The starting design was a helical minibinder of 65 residues, modelled against ribosome-recycling factor from an unclassified member of the Parcubacteria group. All structures here were computed, and every statement about binding is a prediction drawn from a modelled interface, with nothing measured.

Target sequence: MTGGPEISAAFAPVLMHLDTVLQGLRTGRANPGLVEHIEVESYGTKMRIKELATVTVPDARTIHIQPWDKGHVPIIAKTIESSPLGVMPAVAGTVIRLSLPPLTEERRRELTRLVRKHLEEARVAIRNIREKQLKELKSRKDAKELSEDALERERKKLQEDVDAAITAIDNRGKEKEKELLAF

Starting design: SRRITEEELEFLRRTLSTIDDEREFRRVLGGYVILLILKMGVDPEDALEVGEELIREFRRRMRAR

Folding the sequences together gives this model.
């Protein structure tokens, strides 16, 4: 066991989805994946930058693109300039240099709001599952498939499972917000 | 990596809606696209495709003025 409370099977998919939407790179540093899949038109054919160049990351905010064929430098630079990345390529000989903007406090705050929105959506999903399961328990009691004592036991277990899931959501949020502050 | 969510798309649209200058729009959009990829794990191809659509939406909005 890796530690932390067990999450019931009913709530586990909510936590798995949350993990997916909060997934990020550990360092938040530049990496080749930012540009490698950008398509560049060469001789009427679209090719990805990864297929035309070596992409390296000499430091946390810099990407170097060195095309195999120096003839591709202008079209690669132009394609990146027109892309939604919003960066201006600098060409030095056969190397295209991309300098990523630093993460500003305003952008960190906005990204924190996005994280909090994802957390709240997860909490809503937990509450909806709880409401559905409470209805099922009541239905079983009304059909005399469940005693009053069994209903109370199941309600208490459900609440414990909900509390554990909410705690797990909160912990994931704290970890992600720390990542955003650390760069 | 993952696809951008509807919530993230709404966030981008809302945040960018007050910008009427294309150069500023692209600068702000680019900053958020990079952050979504690097800090939130959004797939770069999906993020760039969304970014392209948002630029097209901006240009349509400016022509309608």
């Amino acid at each position: 066991m890796t530690g932390g409370p067990e999450i019931s099977a009913a709530f586990a998919p909510v936590l798995m989805h949350l993990d997916t939407v909060l997934q990020g790179l550990r360092t938040g540093r530049a990496n080749p994946g930012l540009v490698e899949h950008i398509e560049v038109e060469s001789y009427g054919t679209k090719m990805r930058i990864k297929e035309l160049a070596t992409v390296t990351v000499p430091d946390a905010r810099t990407i170097h693109i060195q095309p195999w064929d120096k003839g591709h430098v202008p079209i690669i630079a132009k394609t990146i300039e027109s892309s939604p990345l919003g960066v201006m390529p600098a060409v030095a000989g056969t190397v295209i240099r991309l300098s990523l903007p630093p993460l500003t406090e305003e952008r960190r705050r906005e990204l924190t709001r996005l994280v909090r929105k994802h957390l709240e959506e997860a909490r809503v999903a937990i509450r909806n599952i709880r409401e559905k399961q409470l209805k099922e328990l009541k239905s079983r009691k009304d059909a005399k498939e469940l005693s009053e004592d069994a209903l109370e036991r199941e309600r208490k277990k459900l609440q414990e499972d909900v509390d554990a899931a909410i705690t797990a959501i909160d912990n994931r949020g704290k970890e992600k917000e720390k990542e955003l502050l650390a760069f | 990596s993952r696809r951008i969510t509807e919530e993230e798309l709404e966030f981008l649209r809302r945040t960018l809606s007050t910008i009427d200058d294309e150069r500023e729009f692209r600068r702000v959009l680019g900053g958020y696209v990079i952050l979504l990829i690097l800090k939130m794990g959004v797939d770069p191809e999906d993020a760039l495709e969304v970014g392209e659509e948002l630029i097209r939406e901006f240009r349509r909005r400016m022509r309608a003025r």

The binder's second helix lay across the middle of the site. Its Ile34, Ile37 and Leu38 sat among target Gly28, Arg29, Leu34, Leu85 and Leu100, while its Leu35 and Tyr32 leaned on the target helix bearing Arg107. The binder's first helix rested further along that helix, near target Leu114 and His118. The third covered target His37, Ile38 and Pro84, with a salt bridge from binder Glu45 to target Arg48. Each mutant below was built on the baseline, the best design up to that point, and compared with it. Swaps always refer to binder residues.

## Position 11

Phe11Tyr reduced predicted binding. In the first helix, the phenylalanine had rested against target Glu110 and Leu114. Tyrosine kept that packing and added a hydrogen bond to Glu110, but contacts slipped elsewhere, including that of binder Ile34 with target Leu85. An exposed hydrogen bond competes with water, so it may have offered little in return.

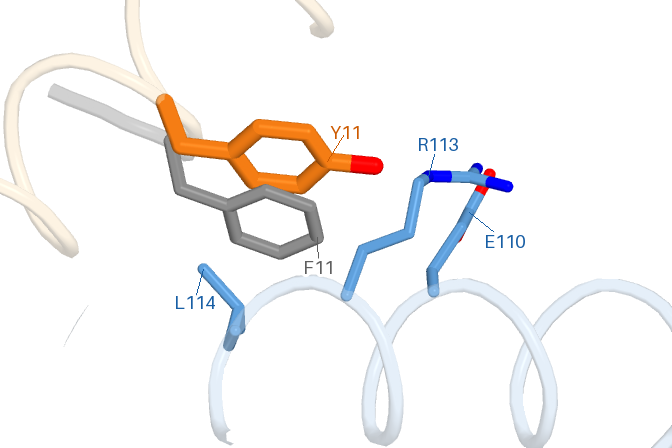
Phe11Tyr beside target Glu110, Arg113 and Leu114, with the old side chain gray, the new one orange and target residues blue. Here and below, any dashes link polar atoms that lie close in one sampled model; a bond that most other predictions lack is treated as absent in the text.

## Positions 34 and 38

Ile34Gln+Leu38Phe was predicted to be severely damaging, and the mutant could not be placed reliably. Binder Ile34 had packed against target Leu85 and Leu100, and binder Leu38 against target Gly28, Arg29 and Leu34. A polar amide among leucines or a rigid ring against the target's loop could each have been responsible.

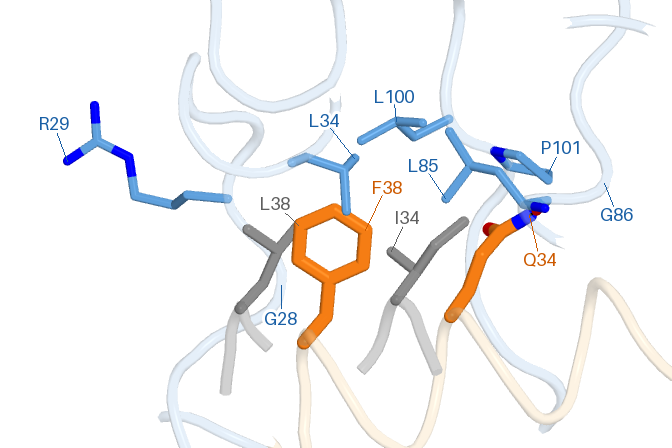
Ile34Gln+Leu38Phe with target Gly28, Arg29, Leu34, Leu85 and Leu100.

## Position 35

With Leu35Tyr, predicted binding was sharply reduced and no dependable pose emerged. The leucine had sat in the second helix against target Leu103, Arg107 and Leu111. One possible reason is that this largely nonpolar patch offered the tyrosine hydroxyl no suitable partner.

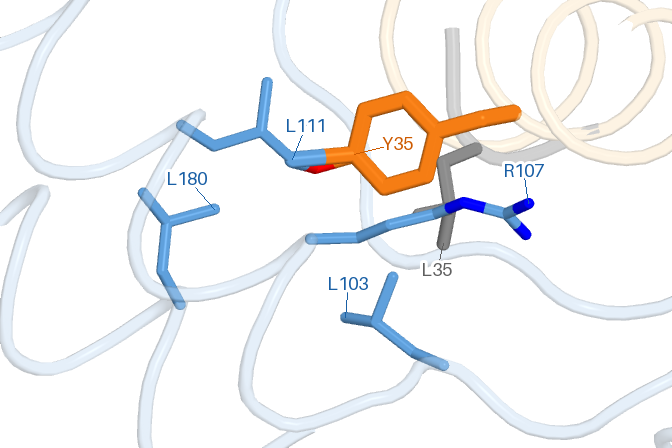
Leu35Tyr with target Leu103, Arg107, Leu111 and Leu180.

## Position 5

The Thr5Asn mutant ranked lower. Threonine, in the loop before the first helix, had packed on target His118, which asparagine only grazed. Binder Arg2 also lost contacts with target Thr20 and Val21, suggesting that the swap loosened the binder's N-terminal end.

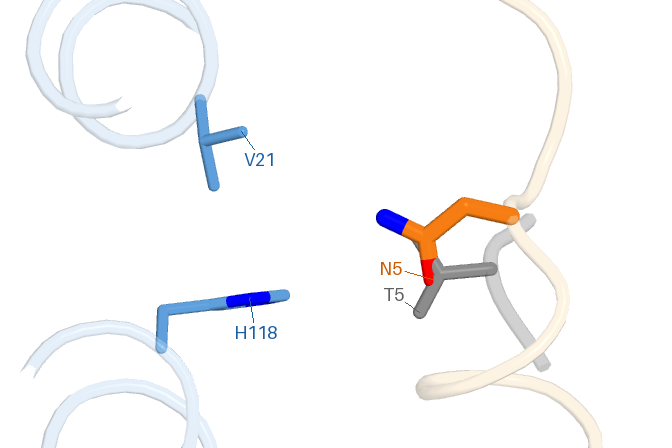
Thr5Asn near target Val21 and His118.

## Positions 11, 29 and 40

Phe11Trp+Leu29Asn+Met40Asn ranked far lower and left the binding pose uncertain. Binder Met40 had covered target Leu111 and Val115, Phe11 had lain on the same target helix, and Leu29 had only brushed target Pro84. The mutant enlarged one ring and made two hydrophobic positions polar, so the loss could not be pinned on a single swap.

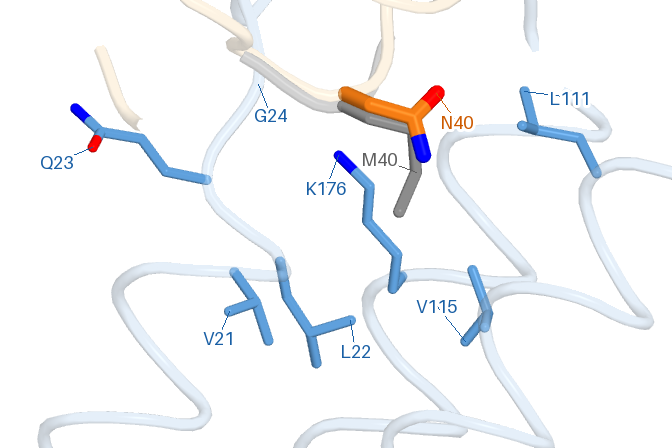
Met40Asn, laid onto the earlier design's pose, with target Gly24, Leu111, Val115 and Lys176.

## Positions 27 and 48

Arg27Gln+Leu48Phe improved predicted binding. Binder Arg27 had made a backbone hydrogen bond to target Arg107, but had also held a positive charge beside it. The neutral glutamine made only glancing contact there. In the third helix, phenylalanine kept the leucine's packing on target Ile38, Pro84 and Leu85 and also reached His37 and Ser83. Less repulsion, broader packing or both could explain the gain, and the pair entered the baseline.

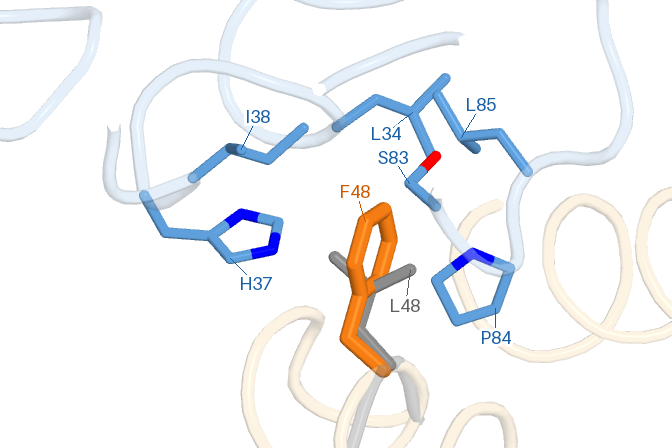
Leu48Phe with target His37, Ile38, Ser83, Pro84 and Leu85.

## Position 39

Lys39Tyr was predicted to be advantageous. From the end of the second helix, lysine had reached toward target Leu180 and Phe183, with hydrogen bonds to Lys176 and Glu179. Tyrosine instead packed on target Thr27, Leu103 and Leu111 while staying against Gly28. Backbone hydrogen bonds appeared from binder Tyr39 to target Arg26 and from binder Leu38 to target Gly28. The ring seemed to seat the helix against this loop, and the swap was carried forward.

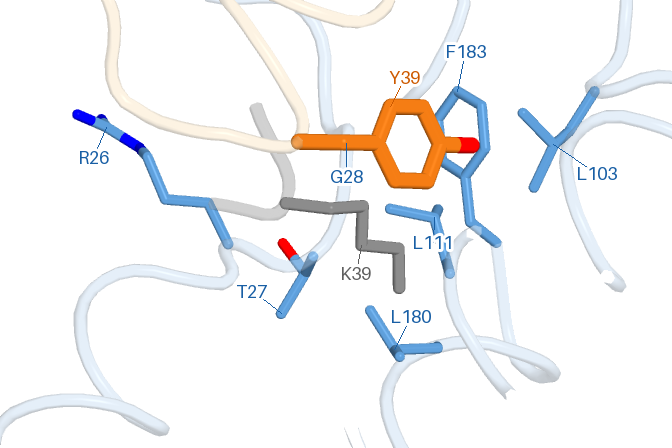
Lys39Tyr with target Arg26, Thr27, Gly28, Leu103, Leu111 and Phe183.

## Positions 30 and 39

Predicted binding was greatly reduced by Gly30Met+Tyr39Trp, for which no convincing pose was found. Binder Gly30 had lightly touched target Pro84, Leu85 and Gly86, and Tyr39 had fitted between the target's Gly28 loop and Leu111. Both swaps added bulk, and either might have prevented the second helix from settling.

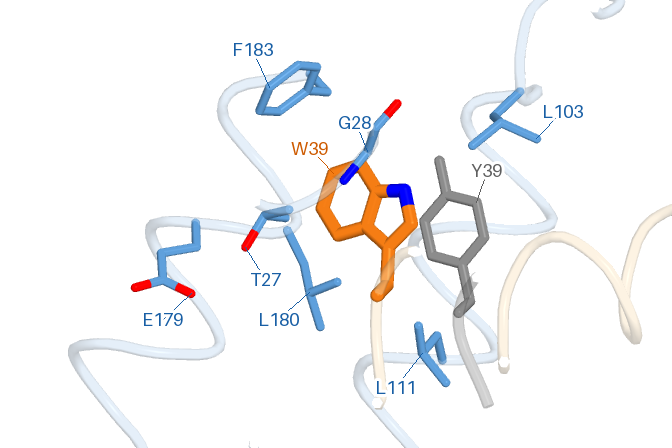
Tyr39Trp with target Thr27, Gly28, Leu103, Leu111 and Phe183.

## Position 20

Asp20Glu left predicted binding essentially unchanged. Neither residue made lasting contact with the target from this binder loop, and the charge stayed the same. The baseline kept aspartate.

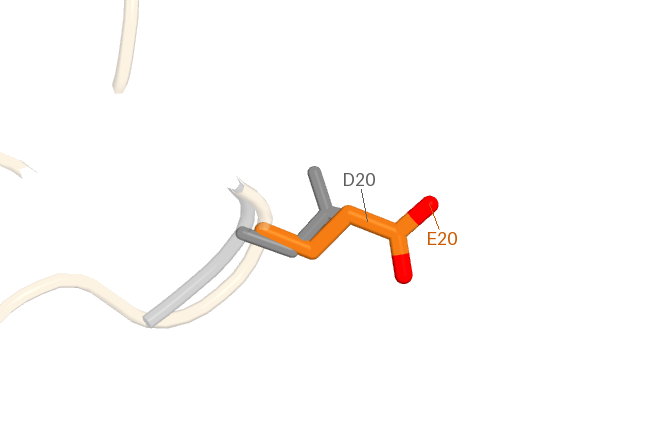
Asp20Glu, with no target residue close enough to be drawn.

## Positions 26, 30 and 52

The mutant carrying Arg26Leu+Gly30Thr+Glu52Asp ranked much lower and adopted a different pose. Binder Arg26 had hydrogen-bonded to the backbone of target Glu81, Ser82 and Ser83, which a leucine side chain cannot do. In the new pose, binder Leu26 lay on target Thr20, and binder Thr30 on target Val21 and Gly24. Binder Asp52 lacked the glutamate's contact with target Pro84. Losing the arginine anchor was a plausible cause, as was crowding at position 30.

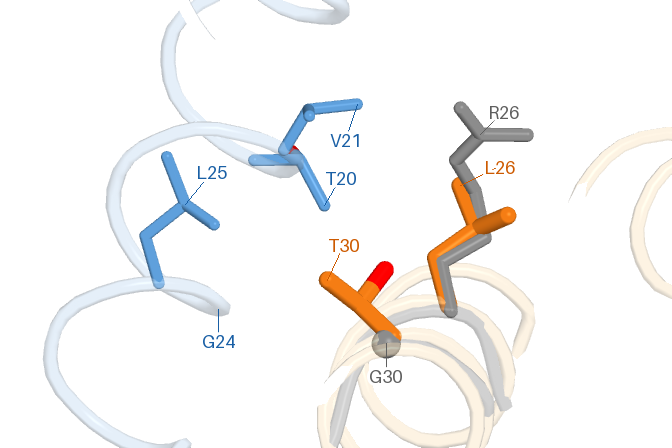
Arg26Leu and Gly30Thr, with the old binder laid onto the new pose, near target Thr20, Val21, Gly24 and Leu25.

## Positions 40 and 52

Met40Leu+Glu52Ala was predicted to be tolerated, ranking about level with the baseline. Leucine kept the methionine's contact with target Leu111 and added Leu25 and Leu114, while alanine gave up most of the glutamate's packing on target Pro84. The effects may have been small or may have cancelled. The baseline stayed as it was.

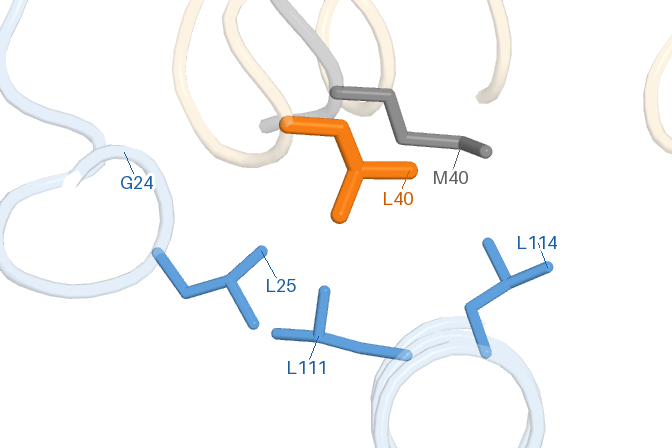
Met40Leu with target Gly24, Leu25, Leu111 and Leu114.

## Positions 39 and 48

Tyr39Gln+Phe48Leu strongly reduced predicted binding. Glutamine hydrogen-bonded to the backbone of target Thr27, but lost the tyrosine's packing on Leu103 and its backbone bond to target Arg26. Leucine at binder position 48 no longer reached target His37 or Ser83. With both rings gone, thinner packing probably outweighed the new polar contact.

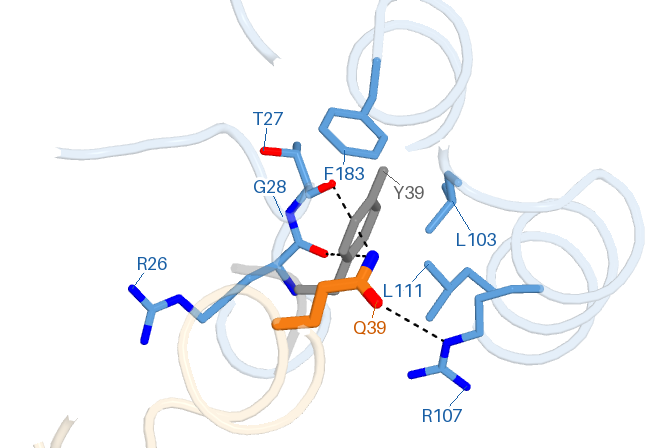
Tyr39Gln with target Arg26, Thr27, Gly28, Leu103 and Leu111.

## Positions 34, 39 and 48

Ile34Leu+Tyr39Trp+Phe48Leu was predicted to be highly damaging. Binder Leu34 touched target Leu85 and Pro101 just as isoleucine had, and binder Leu48 lost target Ser83. The clearest change was at position 39, where tryptophan packed on target Leu180 and Phe183 in place of Leu103 and Leu111. The backbone bonds to target Arg26 and Gly28 also disappeared. The larger ring may not have fitted the tyrosine's site, though it was never tested alone.

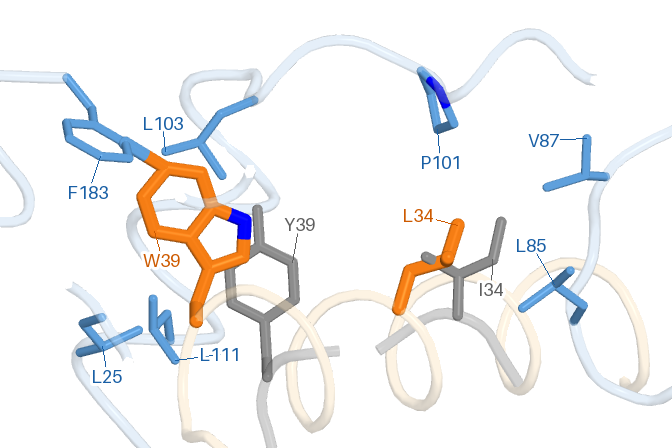
Tyr39Trp and Ile34Leu with target Leu85, Pro101, Leu103, Leu111 and Phe183.

## Positions 38 and 48

Leu38Ile+Phe48Leu ranked below the baseline. Isoleucine lost the leucine's contact with target Ala30, and its backbone hydrogen bond moved from target Gly28 to Leu25. Neighbouring binder Tyr39 let go of target Arg26 and Thr27, while binder Leu48 fell short of target His37 and Ser83. Either site could have contributed to the drop.

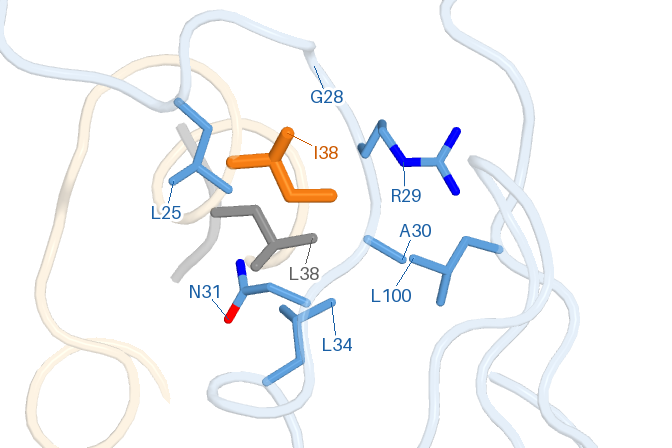
Leu38Ile with target Leu25, Gly28, Arg29, Ala30 and Leu34.

## Position 41

Gly41Trp caused a large reduction in predicted binding. The glycine, in the turn after the second helix, had only skimmed target Gly24 and Arg26. Tryptophan packed on target Gln23 and Gly24, but binder Leu38 lost its backbone bond to target Gly28. The turn may have needed glycine's small size or its freedom to adopt unusual backbone angles.

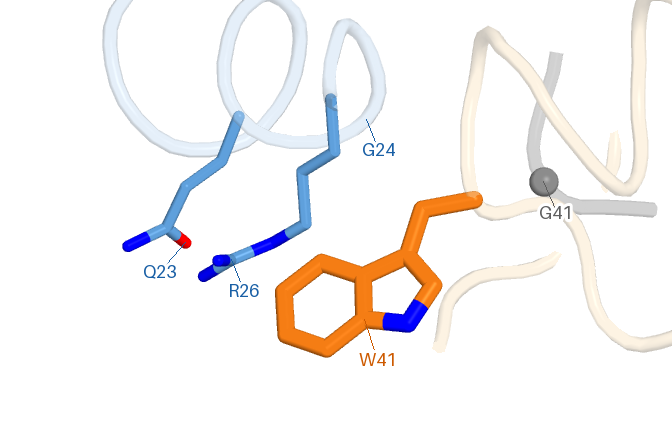
Gly41Trp beside target Gln23, Gly24 and Arg26.

## Positions 37, 45 and 48

Ile37Lys+Glu45Gln+Phe48Tyr ranked far below the baseline, with no trustworthy placement on the target. The swaps put a charge where isoleucine had met target Leu34, removed the charge that paired with target Arg48, and added a hydroxyl to the ring lying on target Ile38 and Leu85. Any of these could have been costly.

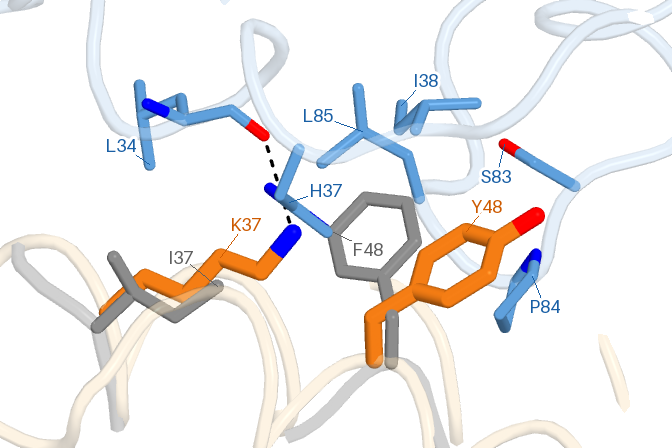
Phe48Tyr and Ile37Lys with target Leu34, His37, Ile38, Pro84 and Leu85.

## Position 38

On its own, Leu38Ile reduced predicted binding. Isoleucine still packed on target Gly28, Arg29 and Leu34, but lacked the Ala30 contact and the backbone bond to Gly28. Binder Tyr39 again lost target Thr27. Branching next to the backbone apparently suited this spot less well, and this swap could account for much of the drop seen with Leu38Ile+Phe48Leu.

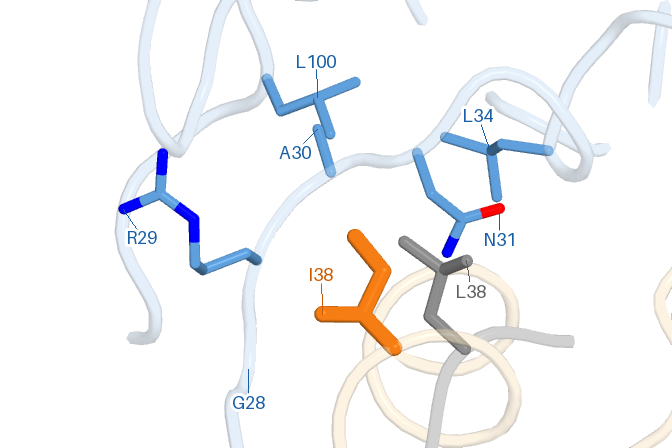
Leu38Ile with target Gly28, Arg29, Ala30, Asn31 and Leu34.

## Positions 35, 40 and 52

Predicted binding improved with Leu35Phe+Met40Leu+Glu52Ala. In the baseline, binder Leu35 had packed on target Arg107 and Leu111, and phenylalanine extended this to Leu103 and Glu110. Binder Leu40 only lightly touched the area around target Leu111, and binder Ala52 did the same at target Pro84. Since those two swaps together had been neutral, the gain most likely came from Phe35. Its contrast with Leu35Tyr pointed to the hydroxyl as the earlier problem, although the baselines differed. All three swaps were kept.

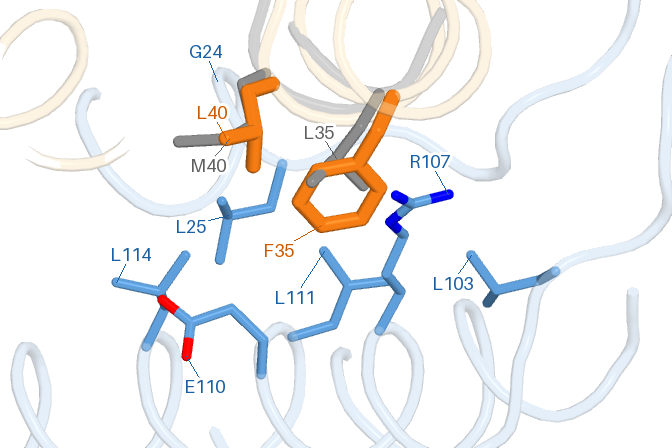
Leu35Phe and Met40Leu with target Leu25, Leu103, Arg107, Glu110, Leu111 and Leu114.

## The resulting design

That mutant was the best overall. It carried Arg27Gln+Leu35Phe+Lys39Tyr+Met40Leu+Leu48Phe+Glu52Ala, ranked far higher than the starting design, and had a confidently predicted interface.

Final design: SRRITEEELEFLRRTLSTIDDEREFRQVLGGYVIFLILYLGVDPEDAFEVGAELIREFRRRMRAR

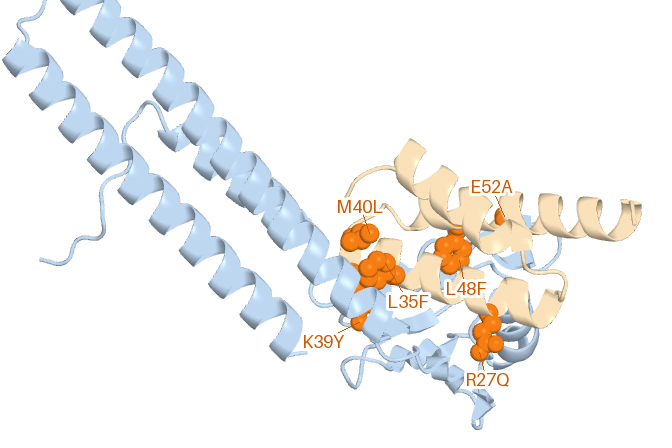
The whole final complex, with the target pale blue, the binder pale orange and side chains that differ from the start as orange spheres.

## What the predictions favored

The modelled interface rested on the binder's second and third helices. The predictions favored phenylalanine at binder position 35 and tyrosine at 39, both against target Leu103 and Leu111, with leucine at 38 holding close to the target's Gly28 loop. Phenylalanine at 48, spanning target His37, Ile38, Pro84 and Leu85, was also favored, though it arrived together with a neutral glutamine at 27 near target Arg107.

The best design also retained isoleucines at binder positions 34 and 37, Arg26 bonded to the backbone of target Glu81 through Ser83, and Glu45 paired with target Arg48. These were changed only in combinations, so their individual importance remained uncertain. Binder position 20 accepted a conservative swap, and positions 40 and 52 accepted leucine and alanine together.

The predictions argued against tyrosine at binder position 11 or 35, asparagine at 5, isoleucine at 38 and tryptophan at 41. Mutants that enlarged Gly30, replaced Tyr39 with tryptophan or glutamine, or made the hydrophobic contacts polar also ranked far lower, always alongside other swaps. Overall, the predictions favored well-fitted rings on the target's nonpolar patches, with enough room left for the binder's backbone to hydrogen-bond to the Gly28 loop.